# Side-chain changes in a minibinder against SixA

The target is the phosphohistidine phosphatase SixA from a Chloroflexota bacterium.

Target sequence: MMVSEVYLIRHATAEPTRIGQNDSDRNLTATGIAEATQVADCLQALGIVIDVIRCSPLARAQQTAQIIAHHYALPMTIDQRLAPGFDYSIVQNYAHSRLHRSIAFVAHQPDLAWIVWSATGVQHEFACAGIVRLEPATPRWRLAFALAPYTQERIVAGQNDPWTEVTRLGEPLDG

Starting minibinder, 80 residues: MSFLIVFPLKDVKYFLVILLDDESLAIFMGSTKEEVMEKGRKHYGDIDLPHAVYSREELEKASEENKDDLEEFIKKFKKN

The predicted pose of the binder on its target:
Amino acid sequence: MMVSEVYLIRHATAEPTRIGQNDSDRNLTATGIAEATQVADCLQALGIVIDVIRCSPLARAQQTAQIIAHHYALPMTIDQRLAPGFDYSIVQNYAHSRLHRSIAFVAHQPDLAWIVWSATGVQHEFACAGIVRLEPATPRWRLAFALAPYTQERIVAGQNDPWTEVTRLGEPLDG
Amino acid sequence: MSFLIVFPLKDVKYFLVILLDDESLAIFMGSTKEEVMEKGRKHYGDIDLPHAVYSREELEKASEENKDDLEEFIKKFKKN
Repeated sequence: MMVSEVYLIRHATAEPTRIGQNDSDRNLTATGIAEATQVADCLQALGIVIDVIRCSPLARAQQTAQIIAHHYALPMTIDQRLAPGFDYSIVQNYAHSRLHRSIAFVAHQPDLAWIVWSATGVQHEFACAGIVRLEPATPRWRLAFALAPYTQERIVAGQNDPWTEVTRLGEPLDG
Repeated sequence: MSFLIVFPLKDVKYFLVILLDDESLAIFMGSTKEEVMEKGRKHYGDIDLPHAVYSREELEKASEENKDDLEEFIKKFKKN
């Protein structure tokens, strides 16, 4: 049975690189912590089930994944292949796994945009903490939706059906 | 490549770290050793893979000692 849902998540907002600091060690800001918490709240509000979260070994990606995994009571997995250089072939390998129906990857730009392009032919720019869902389609993958932090905020604060805030690929955008 | 896995979440004191067949590290977080082991077993059954339970303090020390070298951290698991 193939993976039916792939979530690509850009790590939340991190501290800027300081002179002498290793880039891999940059931590989330207070804003980044709130953003990662909102990701988890947003996914729960939509009733989305994530079977496993995989993340880049870089601190900001691990911290983003830890917050989401803790909120969901899920395992997180640190995967060296999600470090900068993460590409579509890695996503394909996991999509052919029969272990899970839904997988989330926490990683970096520009890799994530490149993966979306490779999988779907769509150009998408990720905000920090941005979420993309890919779904199987013939002959490739379809970009099902993308949720920037602003949209996530509306979903979390929403009243009735949070899916009314979600715009699916191929539908006209308001504005 | 830096290995930094410690983030101070209020309710998290213990970490179960499992080395998967693809050399990824699965992490379960919780407030007691028993809790993290239970989470691991729920997900992986009997944990035949190399694994260890760390307190927050132990994991911080291990992370600091292997700060820039995840592969060295993984080697420690393979020795067991």

All structures here are computed, and the effects on binding are estimates drawn from them that no experiment has tested.

## The strand pairing and the N-terminal loop

The first step, L25F in the binder's second strand, leaves predicted affinity about the same. Both residues form a backbone hydrogen bond with target I78, and the phenylalanine also packs against it. The pairing appears to tolerate the ring without profiting from it, so the starting design remains the current lead.

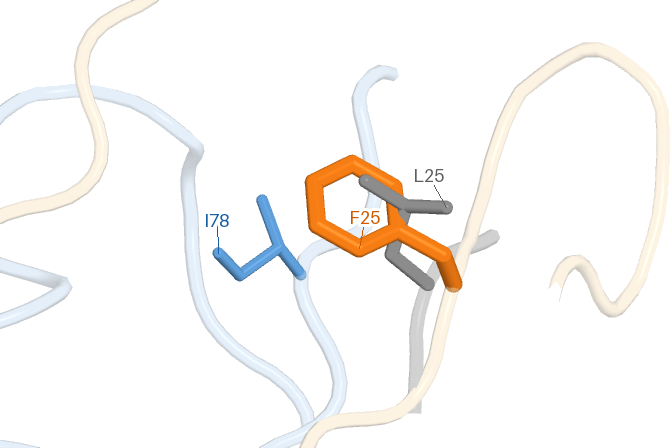
Binder change L25F beside target I78, with the old side chain in gray, the new one in orange and the target in blue. Each close-up shows one of several predicted models, with close polar atoms joined by dashes; the description keeps to bonds found in a majority of the models.

With I5G and V6L together, the binder outperforms the start in silico. Binder I5 packed on target Q62 and made backbone hydrogen bonds to Q62 and Q66; glycine bonds to Q62 and Q63. Binder V6 only grazed target Q66, whereas leucine packs on Q66 and M76. A more flexible loop may help seat the longer side chain, though the two contributions cannot be separated. This becomes the current lead.

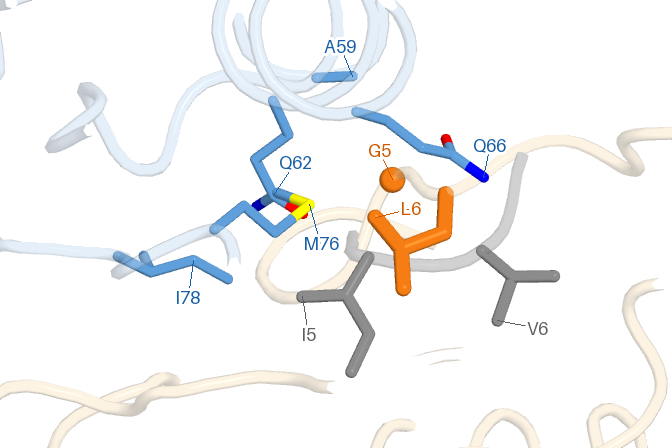
Binder changes I5G and V6L near target Q62, Q66 and M76.

Combining G5I, F7G, L25I and A26P has a strongly negative predicted effect, and the set is discarded. The pose shifts. Glycine at binder position 7 gives up the ring's packing on target I33, Q63 and I67, and binder I25 lacks the backbone bond to target I78. Proline, which has no amide hydrogen, may also distort the strand. New packing by binder I5 on target A59 and binder P26 on target P75 does not compensate.

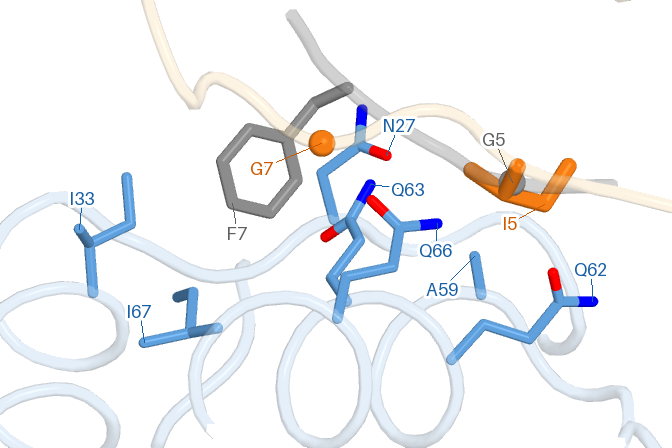
Binder changes G5I and F7G near target I33, A59, Q62, Q63, Q66 and I67.

## The charged patch and the helical face

Predicted affinity holds steady with M1A and D22N, which are not kept. Binder A1 packs on target D25, which methionine only brushed. At binder position 22, asparagine loses the salt bridge to target R54 and the hydrogen bond to Y94, but also removes a negative charge near target D79. Meanwhile binder D21 pairs with target R81 and binder E23 bonds to the backbone of target Q80, so the losses and gains may cancel.

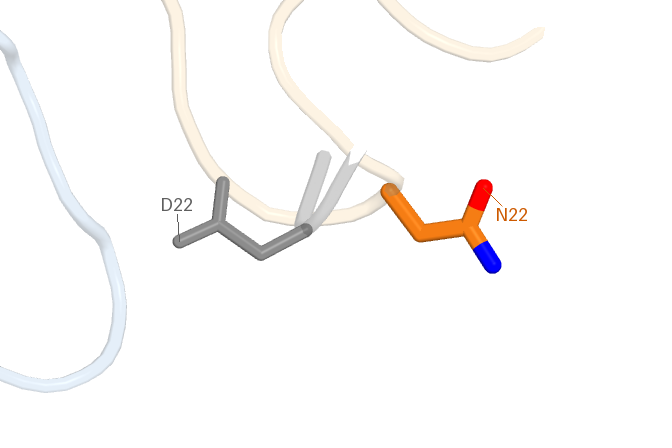
Binder change D22N, with the old binder laid onto the new pose and no target residue close enough to draw.

The next step, F3T with D22F, underperforms the current lead in silico and is dropped. Binder T3 loses the backbone hydrogen bond to target Q62, and binder F22 finds no lasting contact. Binder D21 and E23 make the same new contacts as before. Since asparagine was tolerated at position 22, the missing charge alone is an unlikely cause; a ring in a polar setting or the change at position 3 could be responsible.

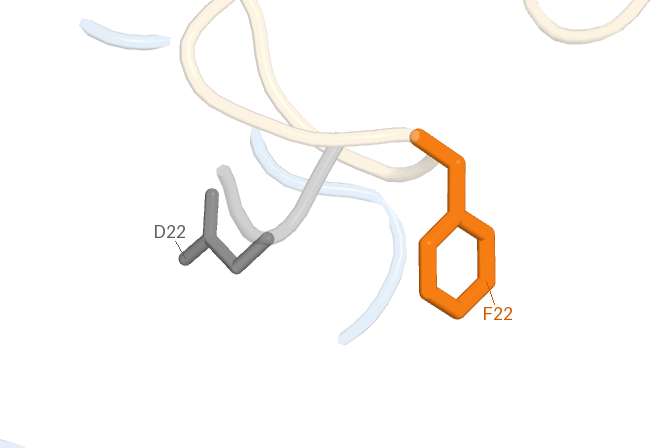
Binder change D22F, with the old binder laid onto the new pose and no target residue close enough to draw.

G5P and S63I make the binder less likely to bind, by the model, and are set aside. Proline replaces glycine's backbone bonds to target Q62 and Q63 with a glancing touch on Q66. Binder position 63 has no steady target contact in either form, so a stiffened loop is the more plausible cause, although an effect on the binder's fold remains possible.

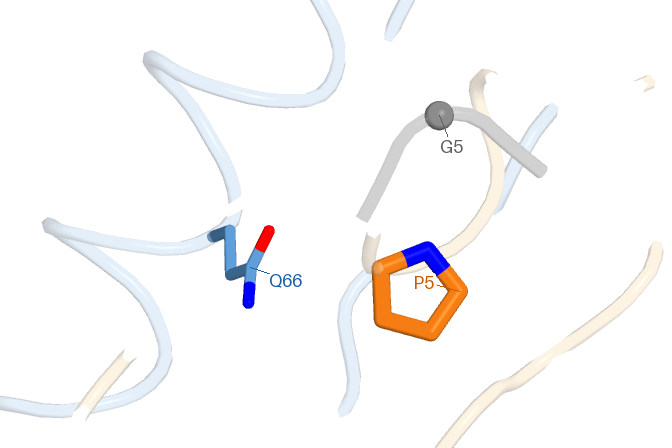
Binder change G5P near target Q66, with the old binder laid onto the new pose.

For L9F, the predicted effect is neutral. Binder L9 already packs on target Q66 and H70, and phenylalanine adds I67. Either hydrophobic side chain seems to cover this part of the helix adequately, and leucine stays.

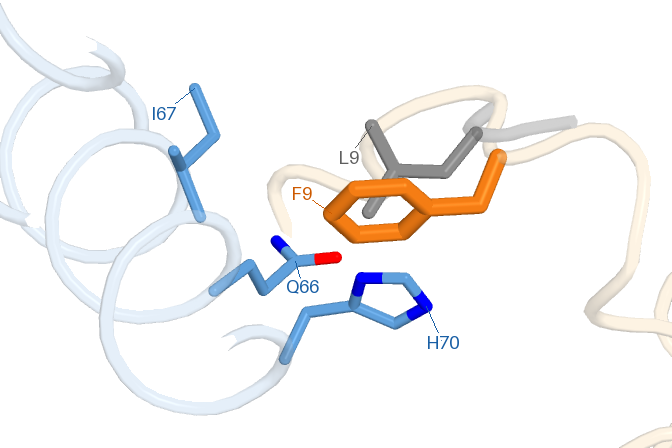
Binder change L9F beside target Q66, I67 and H70.

Predicted affinity decreases when F3L, L6Y, F7Y and D22S are made together, so none is adopted. In a shifted pose, binder Y6 leaves target M76 for N27 and Q63, while binder Y7 loses the packing on target I33, Q63 and I67. The tyrosines may suit these sites poorly because of their size or hydroxyl groups. However, binder L3 also loses its bond to target Q62, and binder S22 has no steady contact.

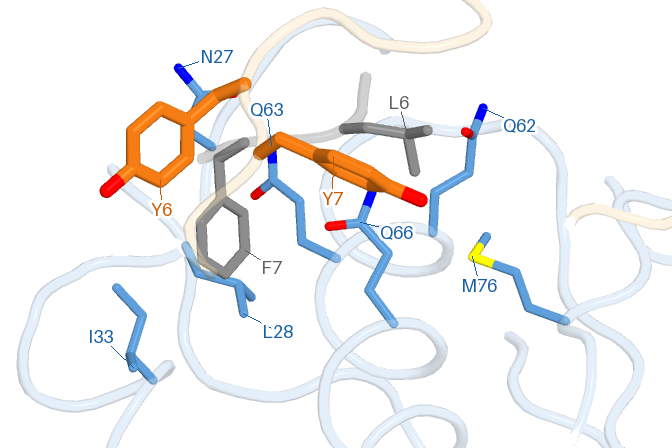
Binder changes F7Y and L6Y near target N27, I33, Q63, Q66 and M76.

## The binder's first strand and the loop against the helix

L20F alone underperforms by a wide margin in silico and is rejected. Binder L20, in the first strand, only skims target R54 and T77, and phenylalanine makes no steady contact. So small a loss does not explain the result; perhaps the ring disturbs the binder's own packing.

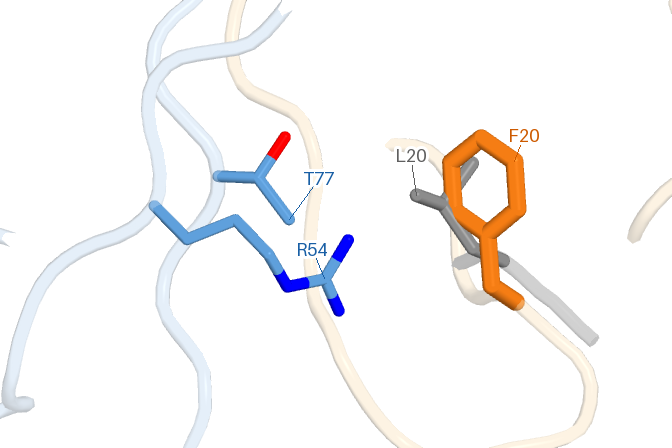
Binder change L20F near target R54 and T77.

With P8I, predicted affinity increases. Binder P8 had no lasting target contact, whereas isoleucine packs on target Q63 and I67. Binder L9 also reaches target I67, while binder F7 withdraws from target I33 and I67. The loop seems to resettle around a branched hydrophobic side chain that suits this helical surface, perhaps helped by release from proline's rigidity. The variant becomes the current lead.

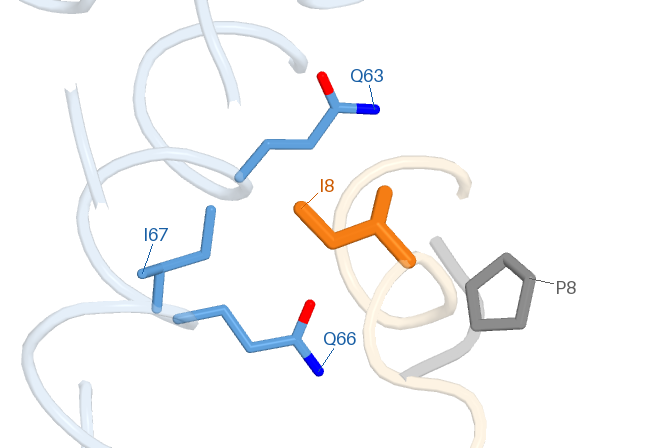
Binder change P8I beside target Q63, Q66 and I67.

The pair L4A and L6V performs about as well in silico, leaving the current lead in place. Binder position 4 touches the target only lightly in either form. Valine at binder position 6 keeps both the backbone bond to target Q66 and the packing on M76, suggesting that leucine's extra length is dispensable in this setting.

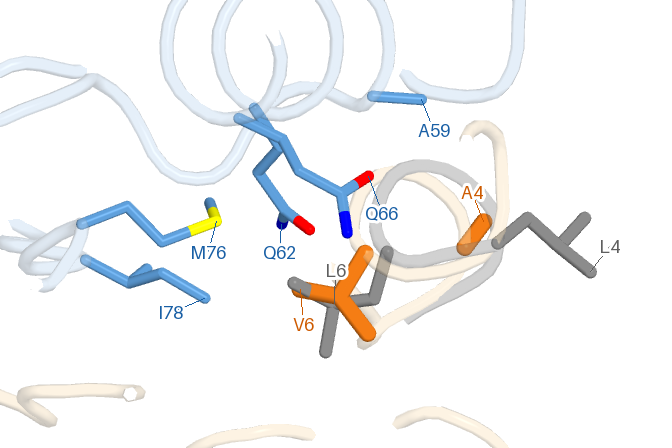
Binder changes L6V and L4A near target A59, Q62, Q66, M76 and I78.

## The rim of the interface and the second strand

A step combining F3L, D11E, L70I and N80Q has a positive predicted effect and becomes the current lead. Binder E11, one carbon longer than aspartate, reaches target H70 with a hydrogen bond. Binder I70, in the third helix, adds target P57 to the existing packing on target Q80. Binder L3 loosens its contact with target I78, and binder Q80 stays clear of the target. The two new contacts could explain the gain, but neither is tested alone.

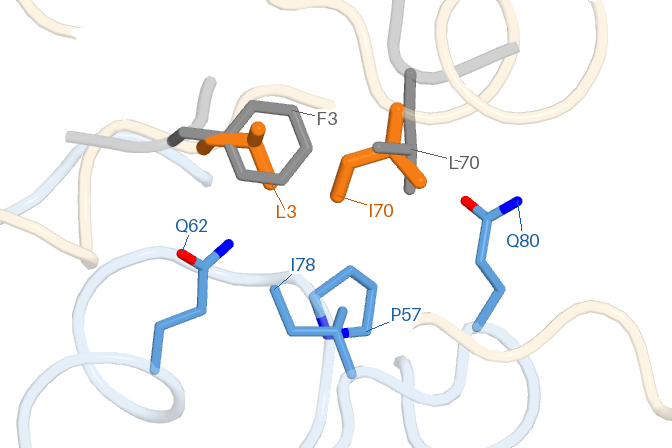
Binder changes L70I and F3L near target P57, Q62, I78 and Q80.

After F7W and L25I, the binder is far less likely to bind, by the model, and both are discarded. The changed residues' contacts offer no explanation: binder W7 still grazes target Q66, and binder I25 still bonds to target I78. Elsewhere, binder G5 loses its bond to target Q62, binder I8 leaves target I33, and binder D68 approaches the like-charged target D25. Tryptophan's bulk may displace the loop, but isoleucine could also contribute.

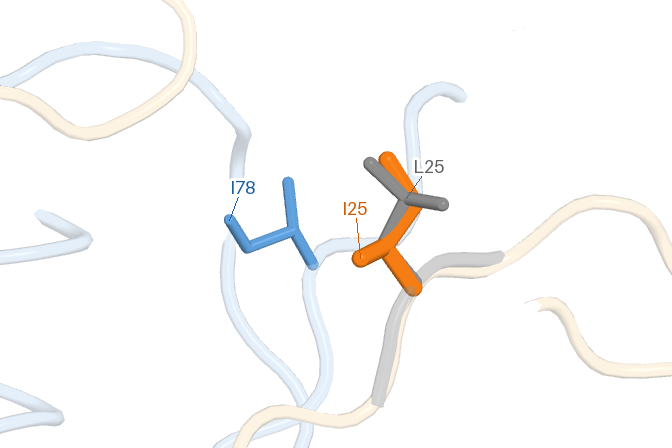
Binder change L25I beside target I78.

S2Q with S24Y sharply decreases predicted affinity and is not retained. Binder Q2 preserves the backbone bond to target Q62. Binder S24 hydrogen-bonded to target R54 and packed on D79, whereas tyrosine packs on T77 instead. The salt bridge from binder D22 to target R54 also goes, as does packing by binder M1 on target S24 and L58. The ring is probably too large for this polar site.

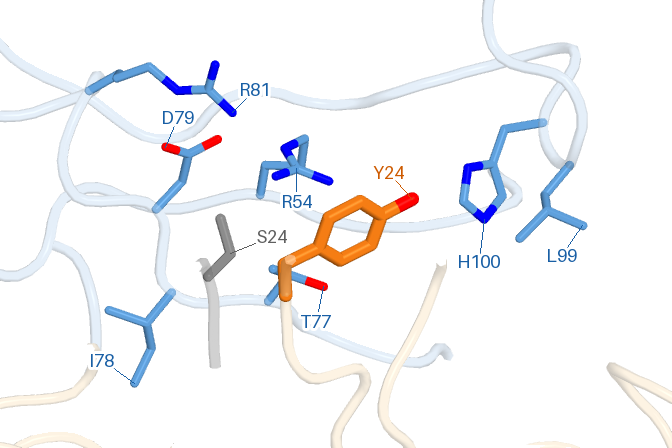
Binder change S24Y near target R54, T77, D79 and R81.

The predicted effect of L6I, L25I, A26P and I70L is strongly negative, so the current lead stands. Binder I6 loses target M76, and binder L70 loses target P57 and barely reaches Q80. Binder P26 packs on target T77, and binder I25 keeps its backbone bond, but binder D22 no longer pairs with target R54. Every variant with L25I has fared very poorly, although always alongside other changes.

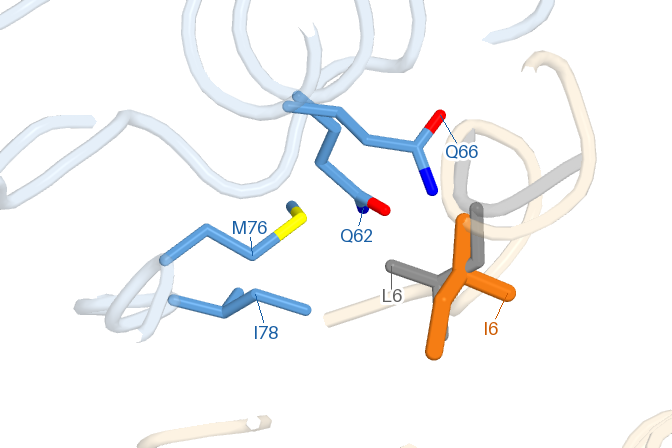
Binder change L6I near target Q62, Q66, M76 and I78.

A variant carrying S2T, L6K, I27V and I70L underperforms in silico and is dropped. Binder T2 loses the backbone bond to target Q62. Binder K6 turns from target M76 toward N27 and Q63, plausibly because a charged side chain suits the methionine poorly. Binder V27 keeps its backbone bond to target M76 but packs there instead of on I78, and binder L70 again loses target P57.

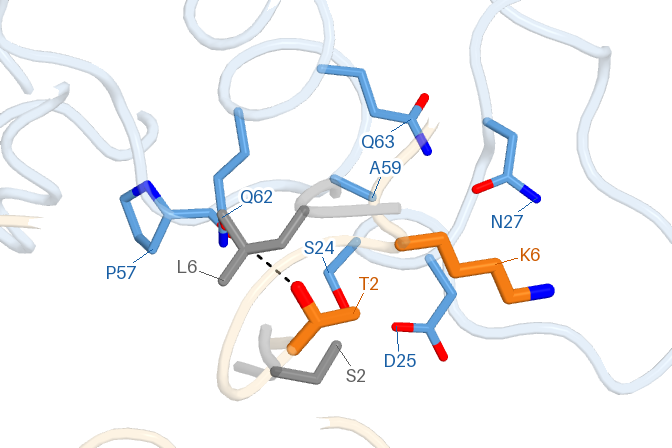
Binder changes L6K and S2T near target D25, N27, P57, Q62 and Q63, with the old binder laid onto the new pose.

With E11I, V12Y, M29V and I70S, predicted affinity decreases steeply, and the changes are rejected. Binder I11 cannot hydrogen-bond to target H70 through its side chain, and the small, polar binder S70 loses target P57 and Q80. Binder Y12 makes only light contact, while binder V29 still packs on target Q66. Binder M1 also loses its packing. These losses at the rim may add up, though no single one is shown to be responsible.

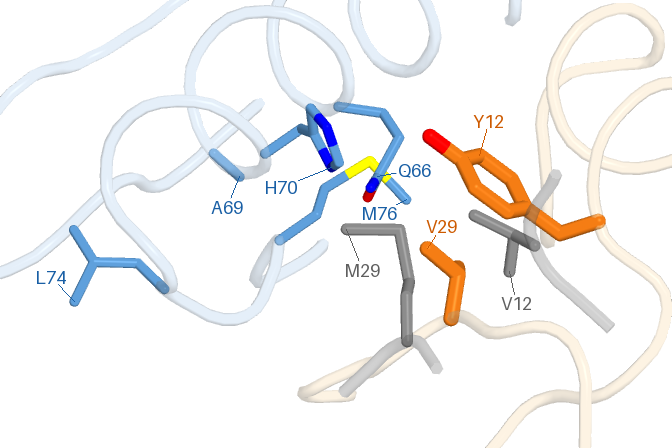
Binder changes M29V and V12Y near target Q66, A69, H70, L74 and M76.

## What SixA asks of a binder

The best design carries F3L, I5G, V6L, P8I, D11E, L70I and N80Q. It far outperforms the start in silico, and its interface is predicted with confidence.

Final sequence: MSLLGLFILKEVKYFLVILLDDESLAIFMGSTKEEVMEKGRKHYGDIDLPHAVYSREELEKASEENKDDIEEFIKKFKKQ

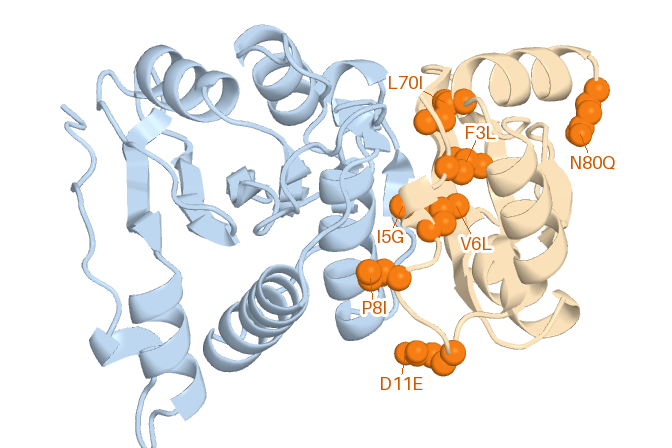
The final complex, with the target in pale blue, the binder in pale orange and side chains that differ from the start as orange spheres.

The predictions favor a binder that pairs a strand with target M76 to I78 and lays a loop along the helix from target Q62 to H70. In the strand, binder L25 and I27 supply the backbone bonds, with phenylalanine tolerated at 25. Binder F28 and H43 rest on target P75.

In the loop, the modeled preference is for glycine at binder position 5, leucine or valine at 6 against target M76, and leucine or phenylalanine at 9. Isoleucine at binder position 8, packing on target I33, Q63 and I67, is the only change that gives a predicted gain by itself.

Around the rim, the predictions favor a small polar residue at binder position 24, facing target R54. Aspartate at binder position 22 pairs with target R54 and R81, though asparagine is tolerated. Binder E11 against target H70 and binder I70 against target P57 and Q80 are supported only as part of a group.

The clearest change to avoid, by the model, is phenylalanine at binder position 20. The predictions also disfavor, from combined changes only, proline at binder positions 5 or 26, tyrosine, lysine or isoleucine at 6, replacement of F7, aromatic rings at 22 or 24, and isoleucine at 25.